The target was a DUF4164 family protein from Pseudomonadota: MADGNDAQRELNEITGALDVLFTLRVEFATWLEEAQSEERKEELDNVFRHVAAMEEEFQRRREAIAKQLAGG

Starting antibody Fv, with heavy (HC) and light (LC) chains each numbered sequentially: VH: QVQLVQSGAEVKKPGSSVKVSCKASGGDPNRPLVSWVRQAPGQGLEWMGGIIYPRGKTNYAQKFQGRVTITADESTSTAYMELSSLRSEDTAVYYCARVDNDQRGGLAIWGQGTMVTVSS VL: DIQMTQSPSTLSASVGDRVTITCRASRDIGKELAWYQQKPGKAPKLLIYLADSLGSGVPSRFSGSGSGTEFTLTISSLQPDDFATYYCQQYLIFLSFTFGGGTKVEIK

Predicted complex (target, then binder):
Amino acid sequence: MADGNDAQRELNEITGALDVLFTLRVEFATWLEEAQSEERKEELDNVFRHVAAMEEEFQRRREAIAKQLAGG
Amino acid sequence: QVQLVQSGAEVKKPGSSVKVSCKASGGDPNRPLVSWVRQAPGQGLEWMGGIIYPRGKTNYAQKFQGRVTITADESTSTAYMELSSLRSEDTAVYYCARVDNDQRGGLAIWGQGTMVTVSS
Amino acid sequence: DIQMTQSPSTLSASVGDRVTITCRASRDIGKELAWYQQKPGKAPKLLIYLADSLGSGVPSRFSGSGSGTEFTLTISSLQPDDFATYYCQQYLIFLSFTFGGGTKVEIK
């Protein structure tokens, strides 16, 4: 099992990654709104969903680490 | 703990405009997403639009496009929603709501609501 | 726009009942789905995010499930405090959220 120092470092790194993914979702939403064709919209929507899925995985890992740190 | 405090209830005449404020307290350090949601008496929740700090990027539900303007003043941590050309159907409680940084996407923090009554 | 359809619109139940509410998205939203509880005269309260994660301070009798286009909110043993209206909401597309029509849970 990871000690508290390692888990806290991972938590910080995951939080930083989530900030990046949030920014990408904002940018993709902007691009989706401005898309000129249905084909372009579908491509951007697909990418948007993959970014959201990555965010979900990181959020779940963050929750698991947070529980580990609280449970101790 | 972020709290959202909205401006008080308003009574408006048809054809006028209303501007509701939503002040955040307790700090909000990262890219907050603020949404405006309304609820007519006896009806469900209806998303009107939103704004993302600090970029000031906005988008509005099609139903309100052209009548709603959402703005923000980062220096006072206050968002605003202005609805123009009011009709009696706009009588509703107007809420501001925002994402918690930890629960991104879910609207975890809601203002108390502002009743706007549109009558002749 | 992503349309969200809730069912039932009204549900009658007794204290202690297991209650299930369904939400359907018009297209695949992954797990980007939230559930809210609202009591008369009050702002909505976030119950569930990411389809199945409990919001802060939410009792464990609430649970969510689903992904893609079909989602459920379950109350394992209904309490008096749980008589309220429940809404689902997709947040896959930032700045383009949509709510379901709501499900009113009433005393039987």

All structures and mutation effects described here were computed, and none was measured in an experiment.

The first trial, HC L33->A + LC D28->E, had a negative predicted effect. In the parent, HC L33 in CDR-H1 made no lasting contact, and LC D28 in CDR-L1 only grazed target R49. The mutant could not be placed reliably, so the contacts offered no explanation. The starting design remained the parent.

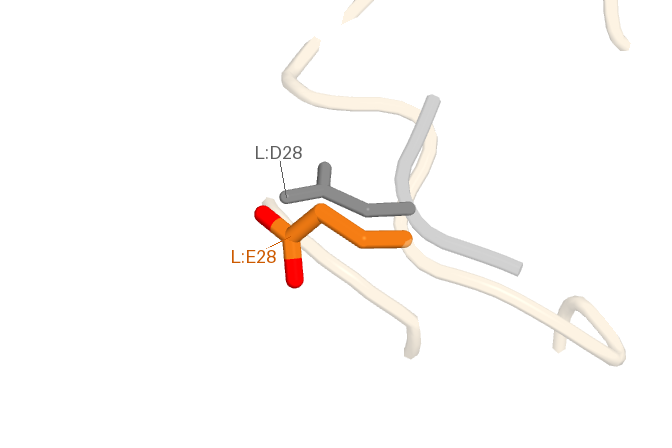
LC D28->E, with the old side chain gray and the new one orange; target residues, blue in close-ups, are too distant to appear here. In every panel, a dashed line is a polar contact in that particular model; the description keeps to bonds found in a majority of the models.

For LC G30->L in CDR-L1, the predicted effect was positive. Glycine had made no steady contact, whereas leucine lay against target A52 and A53. Small alanines leave room on a helix surface, and leucine probably filled it. LC D28, L50 and S53 also gained contacts with target R49, R60 and E63, respectively, while LC E32 lost its packing against target A52. This design became the parent.

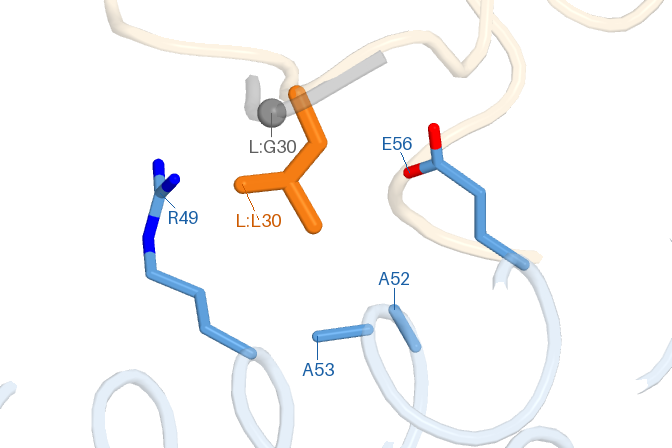
LC G30->L beside target R49, A52, A53 and E56.

LC L50->G + LC Y91->M had a strongly negative predicted effect. LC L50 in CDR-L2 had covered target E56, Q59 and R60, but glycine merely brushed the first of these. In CDR-L3, methionine kept the backbone hydrogen bond to target R25. Lost leucine packing was the likelier cause, although neither mutation was tried alone.

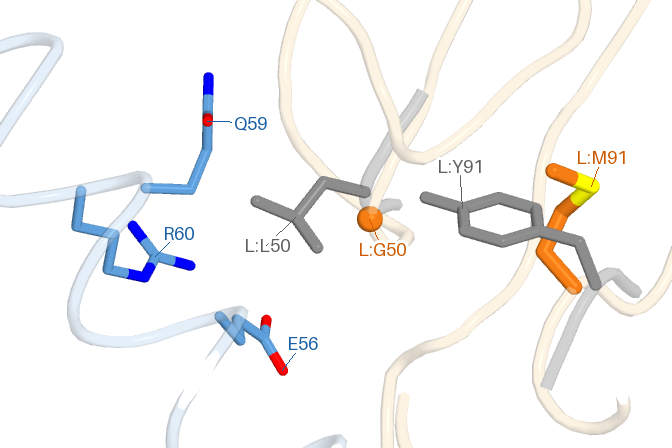
LC L50->G + LC Y91->M with target E56, Q59 and R60.

The predicted effect of HC N30->S in CDR-H1 was neutral. Neither side chain engaged the target consistently, and the parent was kept.

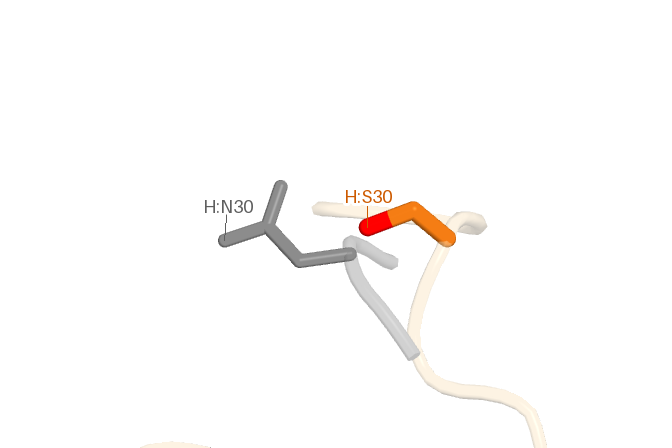
HC N30->S, with no target residue close enough to draw.

With LC I29->E + LC L92->F, the predicted effect was strongly negative. LC I29 in CDR-L1 had scarcely reached target R49, while LC L92 in CDR-L3 had rested on target F48 and hydrogen-bonded to target R25 through its backbone. No dependable binding geometry emerged. The new charge may have disturbed CDR-L1, or the ring may have crowded the interface.

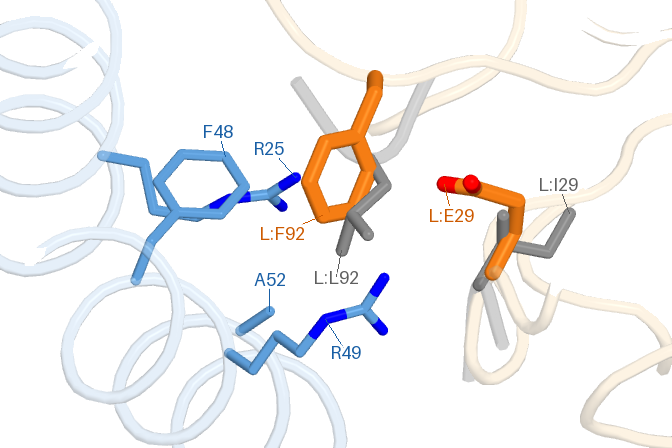
LC I29->E + LC L92->F near target R25, F48, R49 and A52.

HC D28->A in CDR-H1 was neutral in its predicted effect and was not retained. It removed a charge from a position with no persistent target contact before or after.

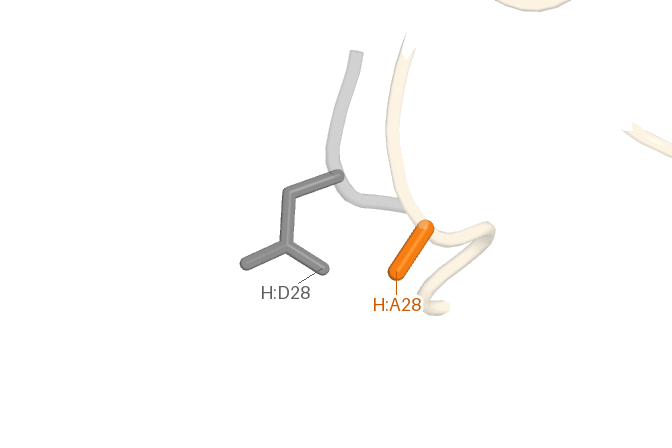
HC D28->A, with no target residue within drawing range.

LC D28->F produced a large negative predicted effect. The aspartate had made a backbone hydrogen bond to target R49, and the mutant had no trustworthy placement. Phenylalanine could in principle make the same bond, which suggested that its bulk, or the loss of aspartate near the arginine, was responsible.

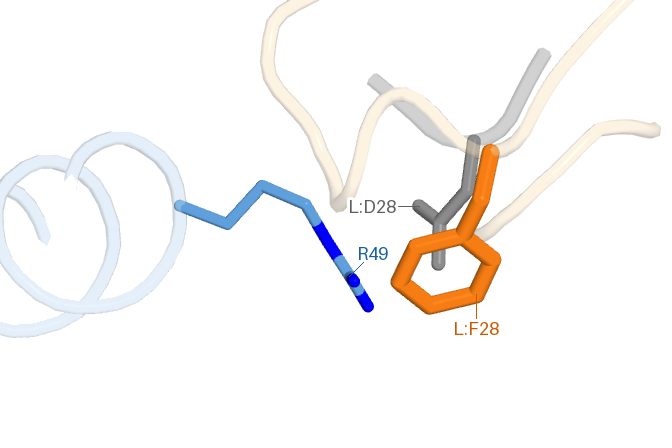
LC D28->F next to target R49.

For HC D102->W + LC Y91->E, the predicted effect was sharply negative. In the parent, HC D102 in CDR-H3 and LC Y91 had made backbone hydrogen bonds to target R62 and R25, respectively. The mutant complex was too uncertain to interpret. Tryptophan may have been too large, or a charge in place of the tyrosine ring may have unsettled CDR-L3.

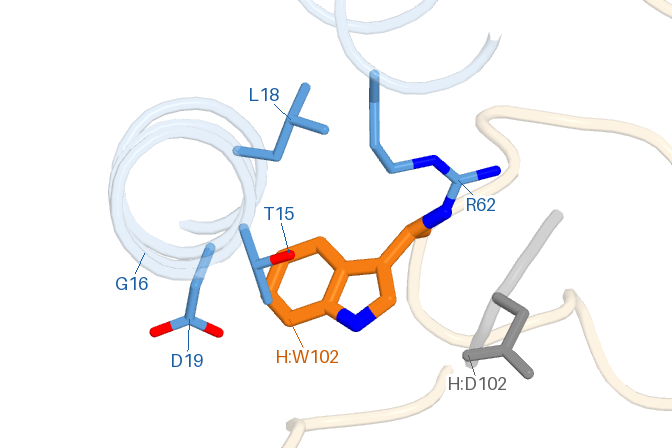
HC D102->W with target T15, G16, L18, D19 and R62.

LC L30->I gave a negative predicted effect. Isoleucine leaned on target R49 instead of A52 and A53. LC D28 gained a salt bridge to target R49, but LC L50 lost target R60 and LC S53 lost target E63. Branching nearer the backbone apparently suited the alanine patch less well, despite similar hydrophobicity.

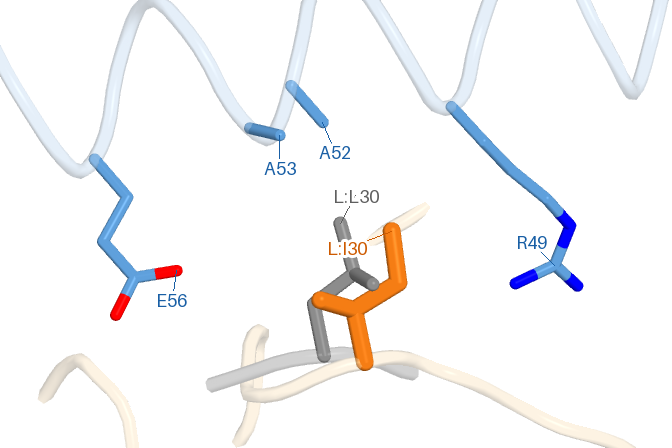
LC L30->I alongside target R49, A52, A53 and E56.

The predicted effect of HC R31->V + LC L92->S was negative. HC R31 in CDR-H1 had lain against target F22, whereas valine found no regular partner. Serine preserved the backbone hydrogen bond to target R25 but gave up leucine's contact with target F48, and LC L50 lost target R60. Uncovering either aromatic ring could have contributed, and new contacts with target R49 and Q59 apparently did not compensate.

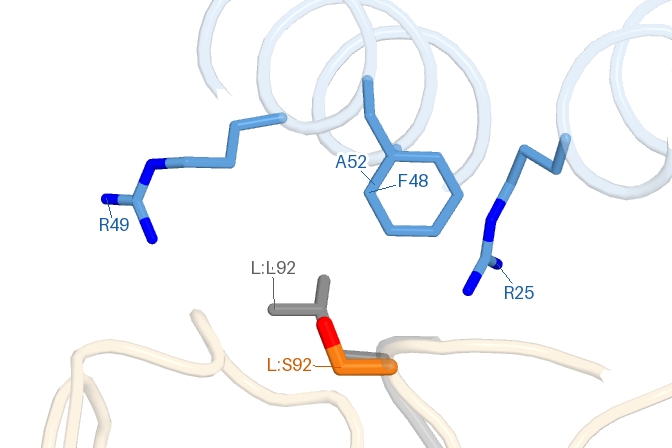
LC L92->S with target R25, F48, R49 and A52.

LC K31->E + LC E32->S had a positive predicted effect. In the parent, both CDR-L1 residues had faced like charges, LC K31 near target R60 and LC E32 near target E56. The new LC E31 formed a salt bridge with target R60, though it also sat close to target E56. LC S32 replaced the salt bridge to target R25 with hydrogen bonds to both R25 and E56. Better charge matching probably explained the gain, which could not be assigned to either mutation alone. Both were carried forward.

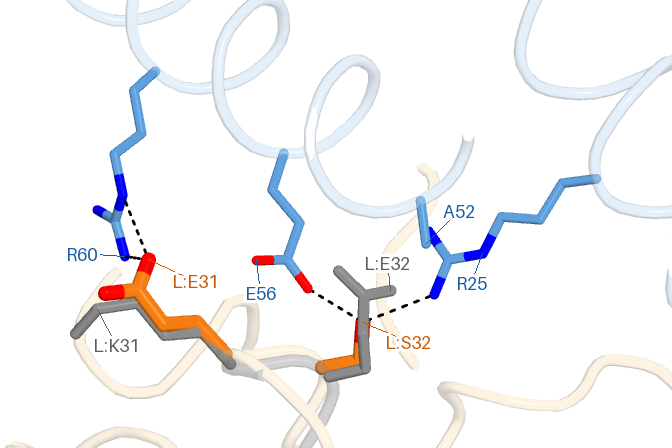
LC K31->E + LC E32->S among target R25, A52, E56 and R60.

With HC I52->R in CDR-H2, the predicted effect was negative. Arginine kept isoleucine's contact with target V26 and added a hydrogen bond to target T23, so the contacts alone did not account for the result. Confining a long, charged side chain beside a valine may have cost more than the bond returned.

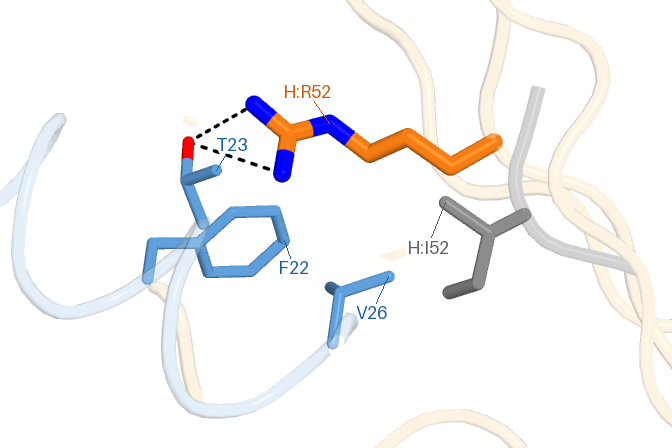
HC I52->R near target F22, T23 and V26.

HC R104->L + LC E31->K came out negative in its predicted effect. In CDR-H3, leucine still touched target L18 and relieved a like-charge pairing with target R62, but it lost the salt bridge to target D19. The restored lysine paired with target E56 instead of R60, and LC L30 and S32 each lost a contact with target E56. Either of the parent's salt bridges may have mattered more than what replaced it.

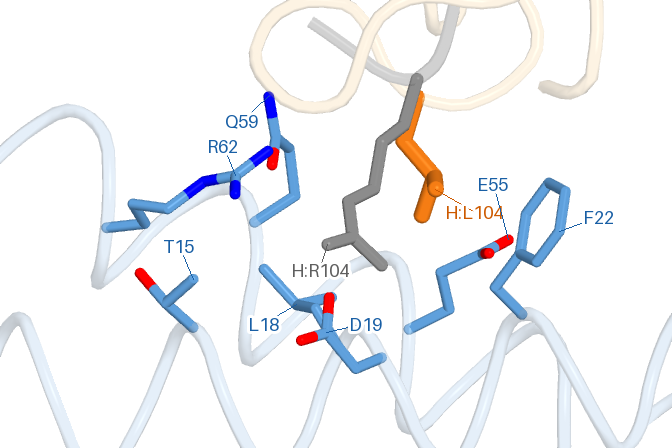
HC R104->L with target L18, D19, F22 and R62 among its surroundings.

For LC L30->D + LC Y49->K, the predicted effect was strongly negative. LC L30 had nestled against target A52, A53 and E56, and framework residue LC Y49 had hydrogen-bonded to target E63. The mutant yielded no reliable complex. An acid beside the alanines and target E56 was a plausible mismatch, but losing the tyrosine could also have hurt.

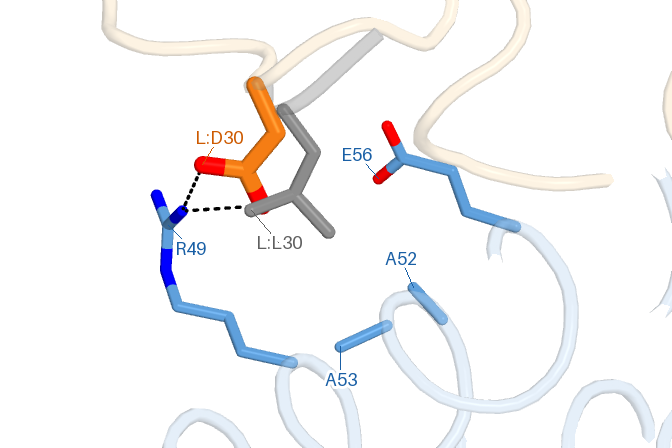
LC L30->D beside target R49, A52, A53 and E56.

The predicted effect of LC F94->Y in CDR-L3 was positive. The ring kept its place against target F22, R25 and V26, while tyrosine also reached target E55 and hydrogen-bonded to both R25 and E55. The added hydroxyl probably satisfied polar groups at the edge of a hydrophobic patch without sacrificing packing. This design became the parent.

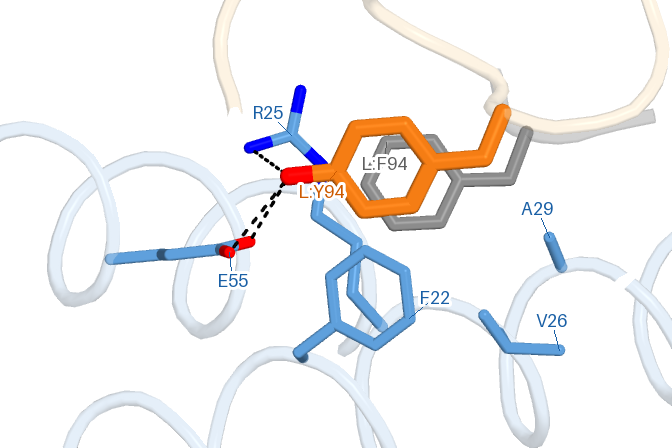
LC F94->Y with target F22, R25, V26, A29 and E55.

HC G106->A in CDR-H3 had a negligible predicted effect. Neither residue made a sustained target contact, and glycine was kept.

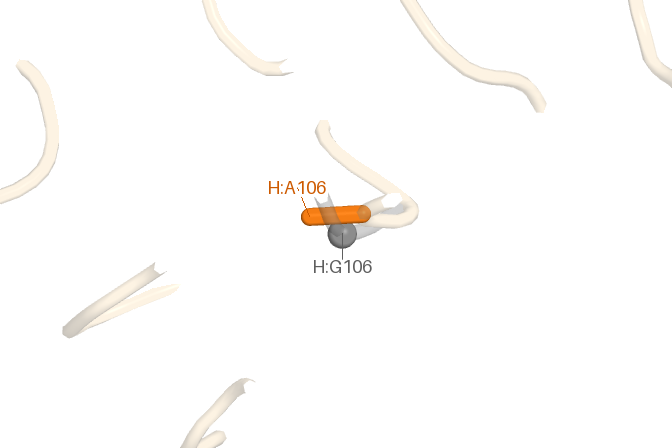
HC G106->A, with no target residue near enough to be shown.

The best design carried LC G30->L + LC K31->E + LC E32->S + LC F94->Y, and their combined predicted effect relative to the start was strongly positive.

Final Fv: VH: QVQLVQSGAEVKKPGSSVKVSCKASGGDPNRPLVSWVRQAPGQGLEWMGGIIYPRGKTNYAQKFQGRVTITADESTSTAYMELSSLRSEDTAVYYCARVDNDQRGGLAIWGQGTMVTVSS VL: DIQMTQSPSTLSASVGDRVTITCRASRDILESLAWYQQKPGKAPKLLIYLADSLGSGVPSRFSGSGSGTEFTLTISSLQPDDFATYYCQQYLIYLSFTFGGGTKVEIK

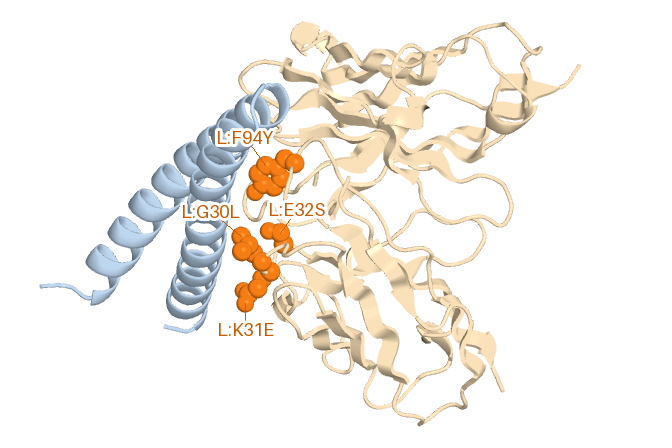
The final complex, with the target pale blue, the binder pale orange and the side chains that differ from the start as orange spheres.

On this helical target, the predictions favored close light-chain packing bordered by matched polar groups. They preferred leucine at LC 30 over target A52 and A53, and tyrosine at LC 94, covering target F22 and V26 while bonding to R25 and E55. Glutamate at LC 31 together with a small, neutral serine at LC 32 suited the mixed charges of target R60, E56 and R25. Aspartate at LC 28 beside target R49 and isoleucine at HC 52 against target V26 were worth keeping. Less certainly, because they changed only in pairs, so were the leucines at LC 50 and LC 92, and HC D102 and HC R104 opposite target R62 and D19.

The predictions disfavored a beta-branched isoleucine at LC 30, an aromatic ring at LC 28 and arginine at HC 52. Paired trials also cautioned against shrinking the packing leucines, adding bulk at LC 92 or HC 102, and placing acids at LC 29, 30 or 91. Small changes at the noncontacting positions HC 28, 30 and 106 offered no predicted gain.